Q: What surface of the target does this binder cover? The target is a Chloroflexota bacterium protein containing a putative pyridoxamine 5'-phosphate oxidase domain.

Target: MTDTVRPLPAAFLDALQGQEEVLVSSREPGRTGTVPVWFAVGPPGVVYLFVESYSKKAVRWRRDPWVRLHVRGGPTVEGLARVVEGEGLAAVAPLIVERWDMAGATTVEALHRMVDGGGRVVMRVEAAAPPG

Starting minibinder, 86 residues: GLSFDELDADNKEIILIMIEVARKNAPDYANAPRTVKITRNPKEEGSYFSATKTELPNGDIVFEFTVEDGDDTITATITLDASSAQ

A model of the two together, with the target as the first chain:
Amino acid sequence: MTDTVRPLPAAFLDALQGQEEVLVSSREPGRTGTVPVWFAVGPPGVVYLFVESYSKKAVRWRRDPWVRLHVRGGPTVEGLARVVEGEGLAAVAPLIVERWDMAGATTVEALHRMVDGGGRVVMRVEAAAPPG
Amino acid sequence: GLSFDELDADNKEIILIMIEVARKNAPDYANAPRTVKITRNPKEEGSYFSATKTELPNGDIVFEFTVEDGDDTITATITLDASSAQ
């Protein structure tokens, strides 16, 4: 059993400091889409995203959790997008609220309502398990 | 407007998610929408995802969701029937 969330490389996390957005890629067979997305860095060294559940990237991640993160003018990493829910969501909710300046998500309670209503999802981008 | 059948697989799934979100946010209304109107428009600079909820005078509830799709946006207007409201 592996519950361990794998952190992203430290050099990549260092490159994210001072950035407001990161370029996020998601894919489907034969196509990759890339958009700038607001992010937060949080424990244990991963990127958190707060996106609409009906966005193209969120739909793609339901089928293929592959994600590429690219700091504009800087490094690139690949990882896996995982949904954050339950105790994990409660733990990171203050970080998300502090990072995002959005109407309706100015408090932890509002963020939970947005997620519970199904219109928004919190994703974490973590490192993939090492190949065998 | 567009028909559901004209949408590609990703956009069909997006519309179904929008319908499920509407149902979660109006649990006392009909499970099946009375109408689902779908439109596609060119994306404007600074586009945002949006969602609105409006109660009509007849008691029906209308959700409007907008999402980016490449250079376009897709908007779904989903009407839930008040006749099964409790």

A: It covers the target's loop around Y54, a basic helix carrying K56, R62 and R63, and the glycines G117 to G119, mostly with its own first helix. All structures and outcomes here come from computation, not measurement.

Q: Binder D8 only grazes target K56, and N25 hydrogen-bonds to the target's G117 backbone. Does a candidate with D8E and N25S gain or lose affinity?

A: It loses predicted affinity. Neither new residue keeps a steady contact, and binder D10 loses its salt bridge to target R63. Serine may be too short, though either replacement could be responsible.

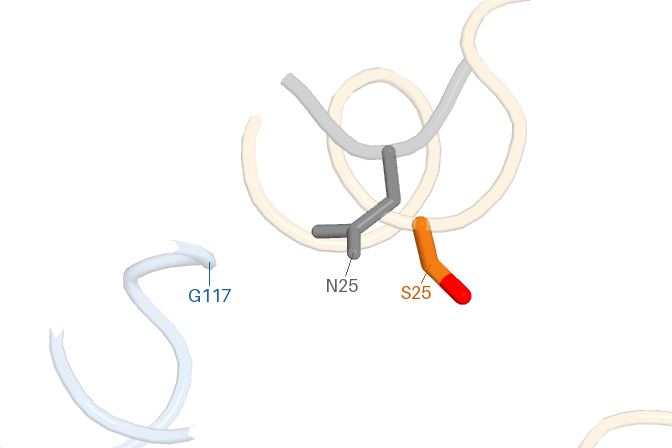
N25S beside target G117, with the old side chain gray, the new one orange and the target blue. Throughout, dashed lines are the polar contacts of just the one model drawn; the discussion ignores those that don't recur across predictions.

Q: Binder I17 rests against target S53, Y54 and R62. Does I17T outperform the starting design?

A: It does in the predictions, and becomes the incumbent, the design to build on. Threonine keeps the S53 and Y54 contacts and hydrogen-bonds to R62, which probably suits this polar spot. Binder D8 also gains a salt bridge to target R31.

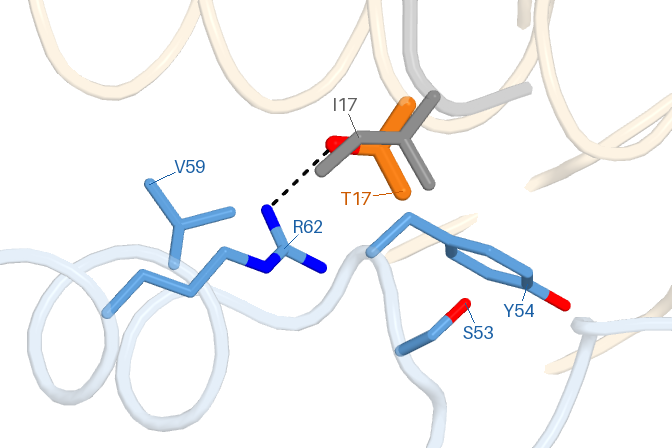
I17T with target S53, Y54, V59 and R62.

Q: Binder V21 lies against target G118 and G119, and V67 against target Y54. What are V21N and V67D likely to do to binding?

A: Likely diminish it greatly; no reliable binding mode emerges. Burying polar groups in place of valines may be costly, but the two effects can't be separated.

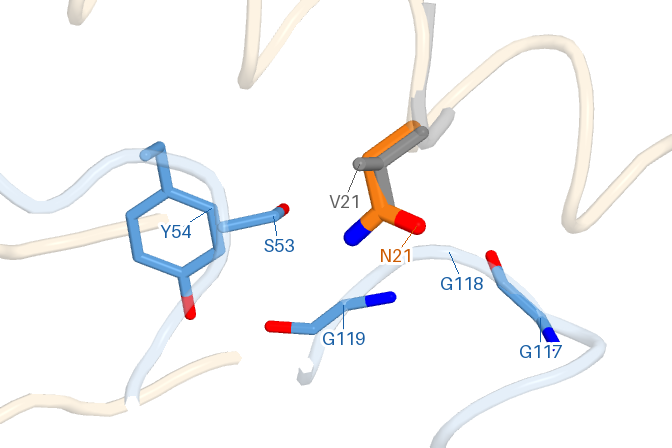
V21N, overlaid on the earlier pose, near target Y54 and G117 to G119.

Q: Binder F65, on the third strand, touches target Y54. Does F65W make a weaker binder?

A: Yes, predicted to be far weaker, with no dependable placement. The larger ring presumably doesn't fit beside the tyrosine.

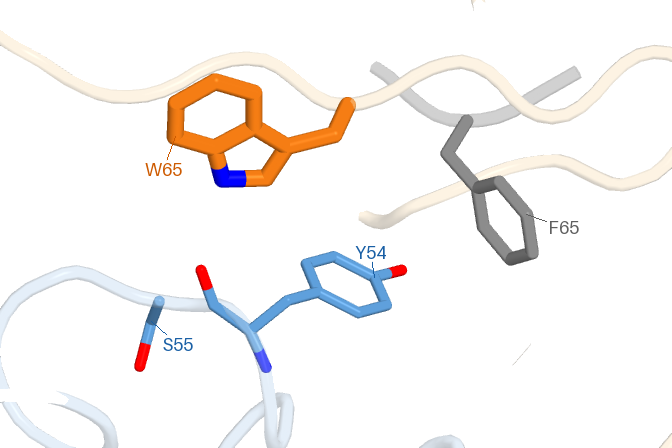
F65W with target Y54 and S55.

Q: Binder I14 sits against target Y54, S55, K56 and V59. Does I14W gain or lose affinity?

A: It is predicted to lose heavily, and the complex becomes uncertain. So enclosed a position probably has no room for tryptophan.

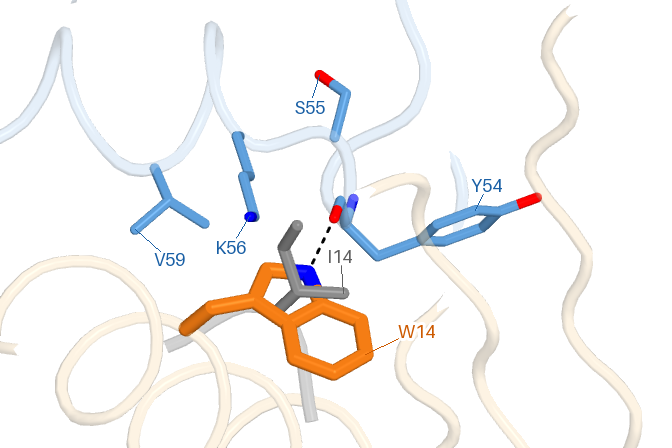
I14W among target Y54, S55, K56 and V59.

Q: Binder T17 touches target S53 and Y54 and hydrogen-bonds to R62. Does T17D outperform the incumbent?

A: No, it falls far behind in the predictions, without a settled position. Despite the nearby arginine, partly burying a charge may cost more than pairing repays.

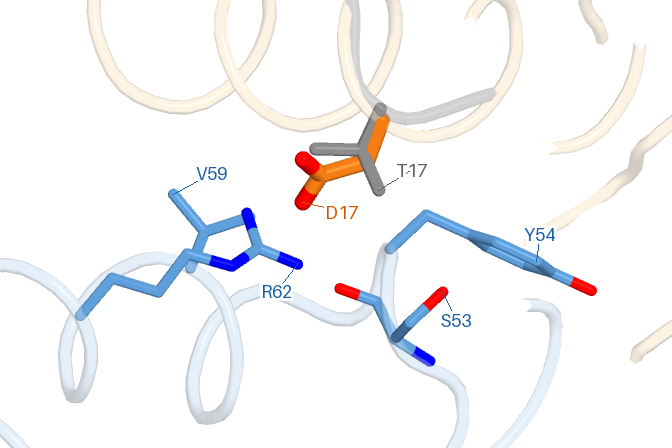
T17D, overlaid on the earlier pose, with target S53, Y54 and R62.

Q: Binder D8, in a loop, forms a salt bridge with target R31. What is D8G likely to do?

A: Likely nothing much, so the incumbent stays. The bridge goes, as does binder D10's contact with target K56, suggesting both are dispensable.

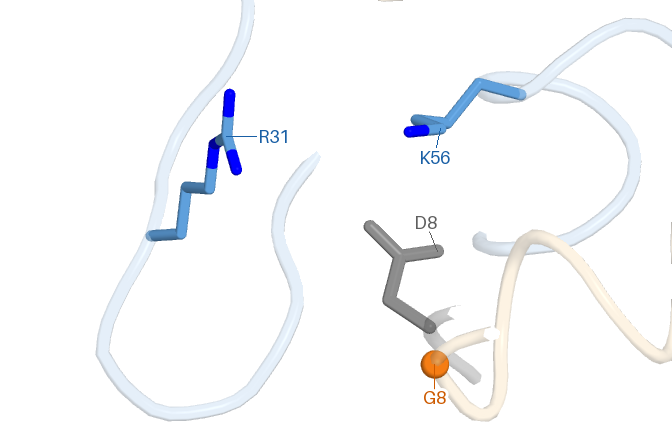
D8G with target R31 and K56.

Q: Does N25R, replacing the binder's hydrogen-bond partner for the target's G117 backbone, weaken binding?

A: Yes, predicted binding is much weaker, with no convincing arrangement. Arginine may be too long for that close approach.

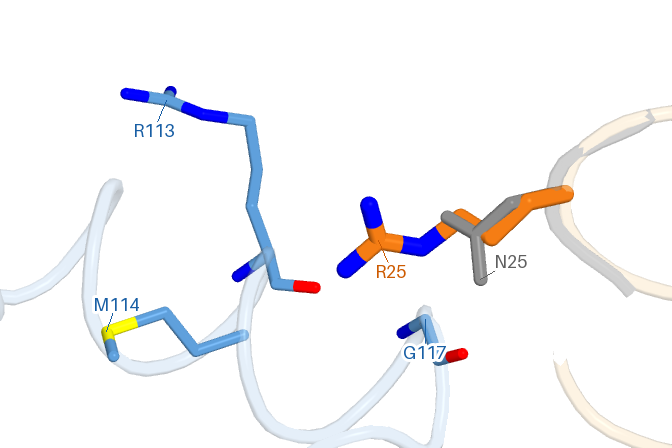
N25R, overlaid on the earlier pose, near target R113, M114 and G117.

Q: N25Y replaces that same asparagine, and A51D a binder loop residue that brushes target Y54. Together, do they gain or lose affinity?

A: The computed loss is large, and the binder's position is unclear. A lost hydrogen bond, added bulk or the new charge could each contribute.

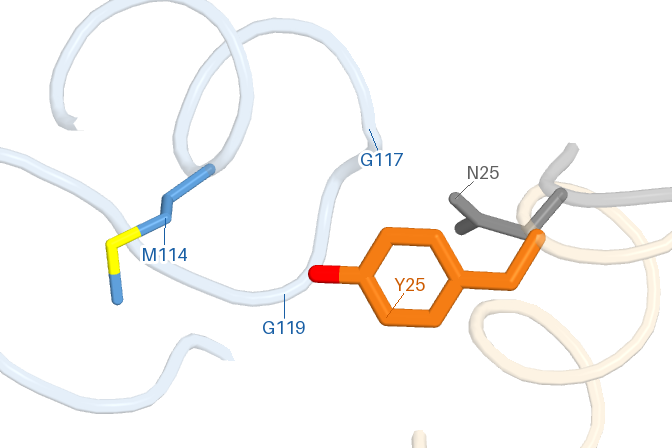
N25Y with target M114, G117 and G119.

Q: Binder D10 touches target K56 and pairs with R60 and R63, though near the like-charged E28. Binder V21 covers target G118 and G119. Does D10G with V21A beat the incumbent?

A: No, this candidate is predicted to do far worse, with no trustworthy complex. Both replacements remove contacting atoms, and glycine may also loosen the helix.

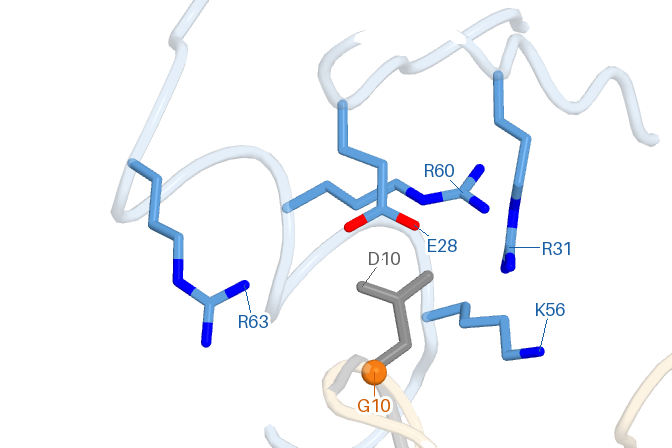
D10G, overlaid on the earlier pose, with target E28, K56, R60 and R63.

Q: Binder E13 touches target V59 and forms salt bridges with R62 and R63. What is E13Y likely to do to binding?

A: Likely reduce it sharply, leaving no clear docking. Tyrosine cannot offset the arginines' charge, which is the probable cause.

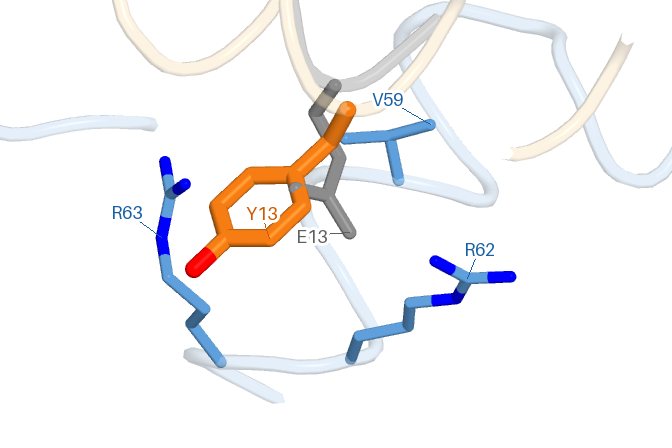
E13Y with target V59, R62 and R63.

Q: Binder A9 just reaches target R63, and V67 leans on target Y54. Do A9E and V67T make a weaker binder?

A: Stronger, in fact, by prediction, and both pass into the incumbent. E9 still only grazes R63, and T67 still meets Y54, so the contacts don't explain the gain. Extra negative charge near the basic helix might help.

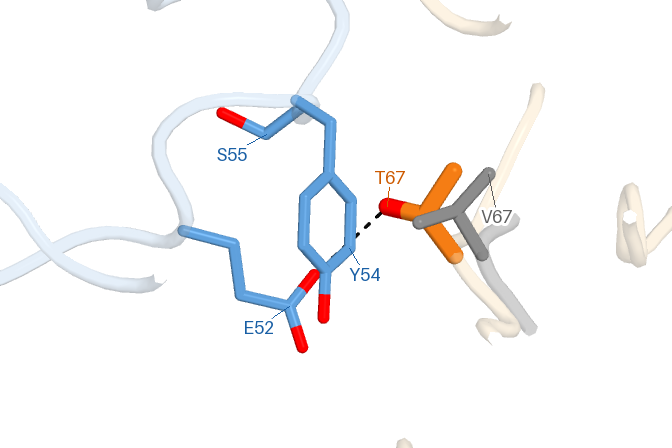
V67T with target E52, Y54 and S55.

Q: Binder T17 contacts target S53, Y54 and R62, while N25 bonds to target G117. Does T17Y with N25S gain or lose affinity?

A: A large loss is expected, with no reliable placement. Tyrosine may crowd the site, but N25S also appears in an earlier losing candidate, so the blame is uncertain.

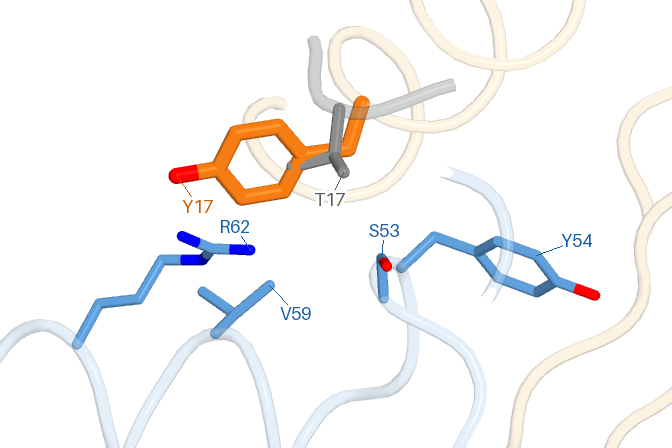
T17Y with target S53, Y54, V59 and R62.

Q: Does V21F, replacing the binder's valine over target G118 and G119, outperform the incumbent?

A: No, its modelled binding is far poorer. The ring reaches target G117 too, binder F49 gains contact with target Y54 and S55, and binder S50 makes a backbone hydrogen bond with Y54. Added contacts don't explain a loss; perhaps the bulk shifts how the binder sits.

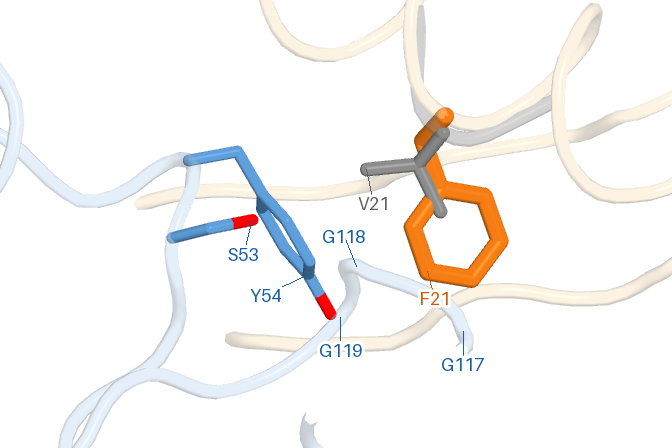
V21F near target Y54 and G117 to G119.

Q: Binder E13 pairs with target R62 and R63, and K24 rests on target G117. What are E13Y and K24E likely to do to binding?

A: Likely diminish it severely; the complex is ill-defined. E13Y does similar damage alone, so this says little about K24E.

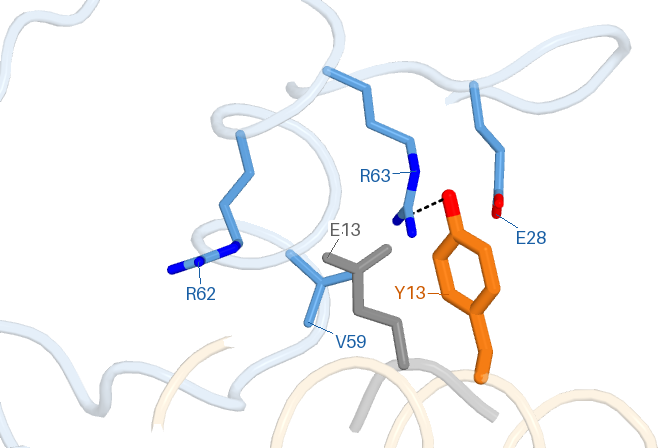
E13Y with target E28, V59, R62 and R63.

Q: Binder D8 now has no steady contact, while E13 holds those two arginines. Do D8E and E13K weaken binding?

A: Yes, greatly, in the prediction, and no credible arrangement appears. Lysine plausibly turns attraction into repulsion, although its effect isn't isolated.

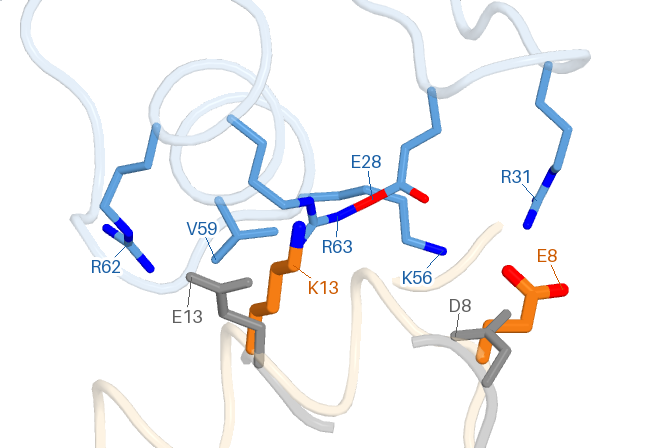
E13K and D8E, overlaid on the earlier pose, with target R31, K56, R62 and R63.

Q: Binder M18 lies against target Y54. Does M18N gain or lose affinity?

A: It loses a great deal of predicted affinity. Asparagine scarcely reaches Y54, and binder F49's new contacts with target Y54 and S55 apparently can't make up for methionine's nonpolar cover.

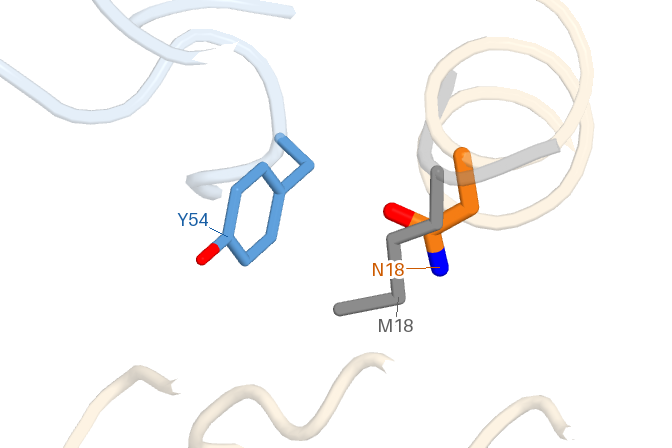
M18N beside target Y54.

Q: Binder I14 now touches target Y54, K56 and V59. Does I14S outperform the incumbent?

A: Yes, it is predicted to bind better and becomes the incumbent. Serine trades those contacts for a hydrogen bond to the Y54 backbone. Given the tryptophan result, a small polar residue seems to suit this tight spot.

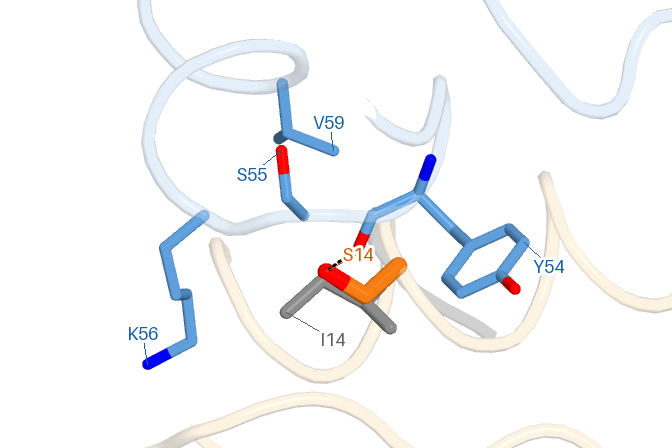
I14S among target Y54, S55, K56 and V59.

Q: Which design is best overall?

A: The one carrying A9E, I14S, I17T and V67T. Its interface is confidently modelled, and its predicted binding is far better than the starting design's.

Its sequence: GLSFDELDEDNKESILTMIEVARKNAPDYANAPRTVKITRNPKEEGSYFSATKTELPNGDIVFEFTTEDGDDTITATITLDASSAQ

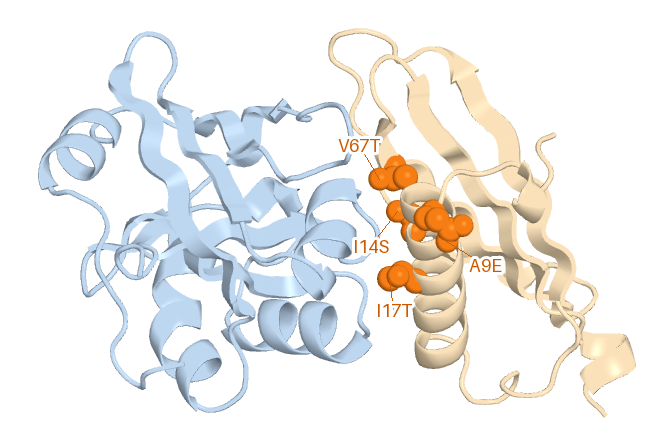
The whole final complex, with the target pale blue, the binder pale orange and the changed side chains as orange spheres.

Q: What does this target want from a binder?

A: The predictions favor acidic residues facing its basic helix: binder E13 against target R62 and R63 and, on less direct evidence, binder D10 against R60 and R63. Beside the target's Y54 loop, they favor small hydroxyl-bearing residues at binder positions 14 and 17, with binder M18, F65 and T67 surrounding the tyrosine. Over the target's glycines, they favor a compact valine at binder position 21 and a hydrogen-bonding asparagine at 25.

They disfavor bulkier side chains at binder positions 14, 21, 25 and 65, aspartate at 17, a short polar residue at 18, and giving up the negative charge at 13.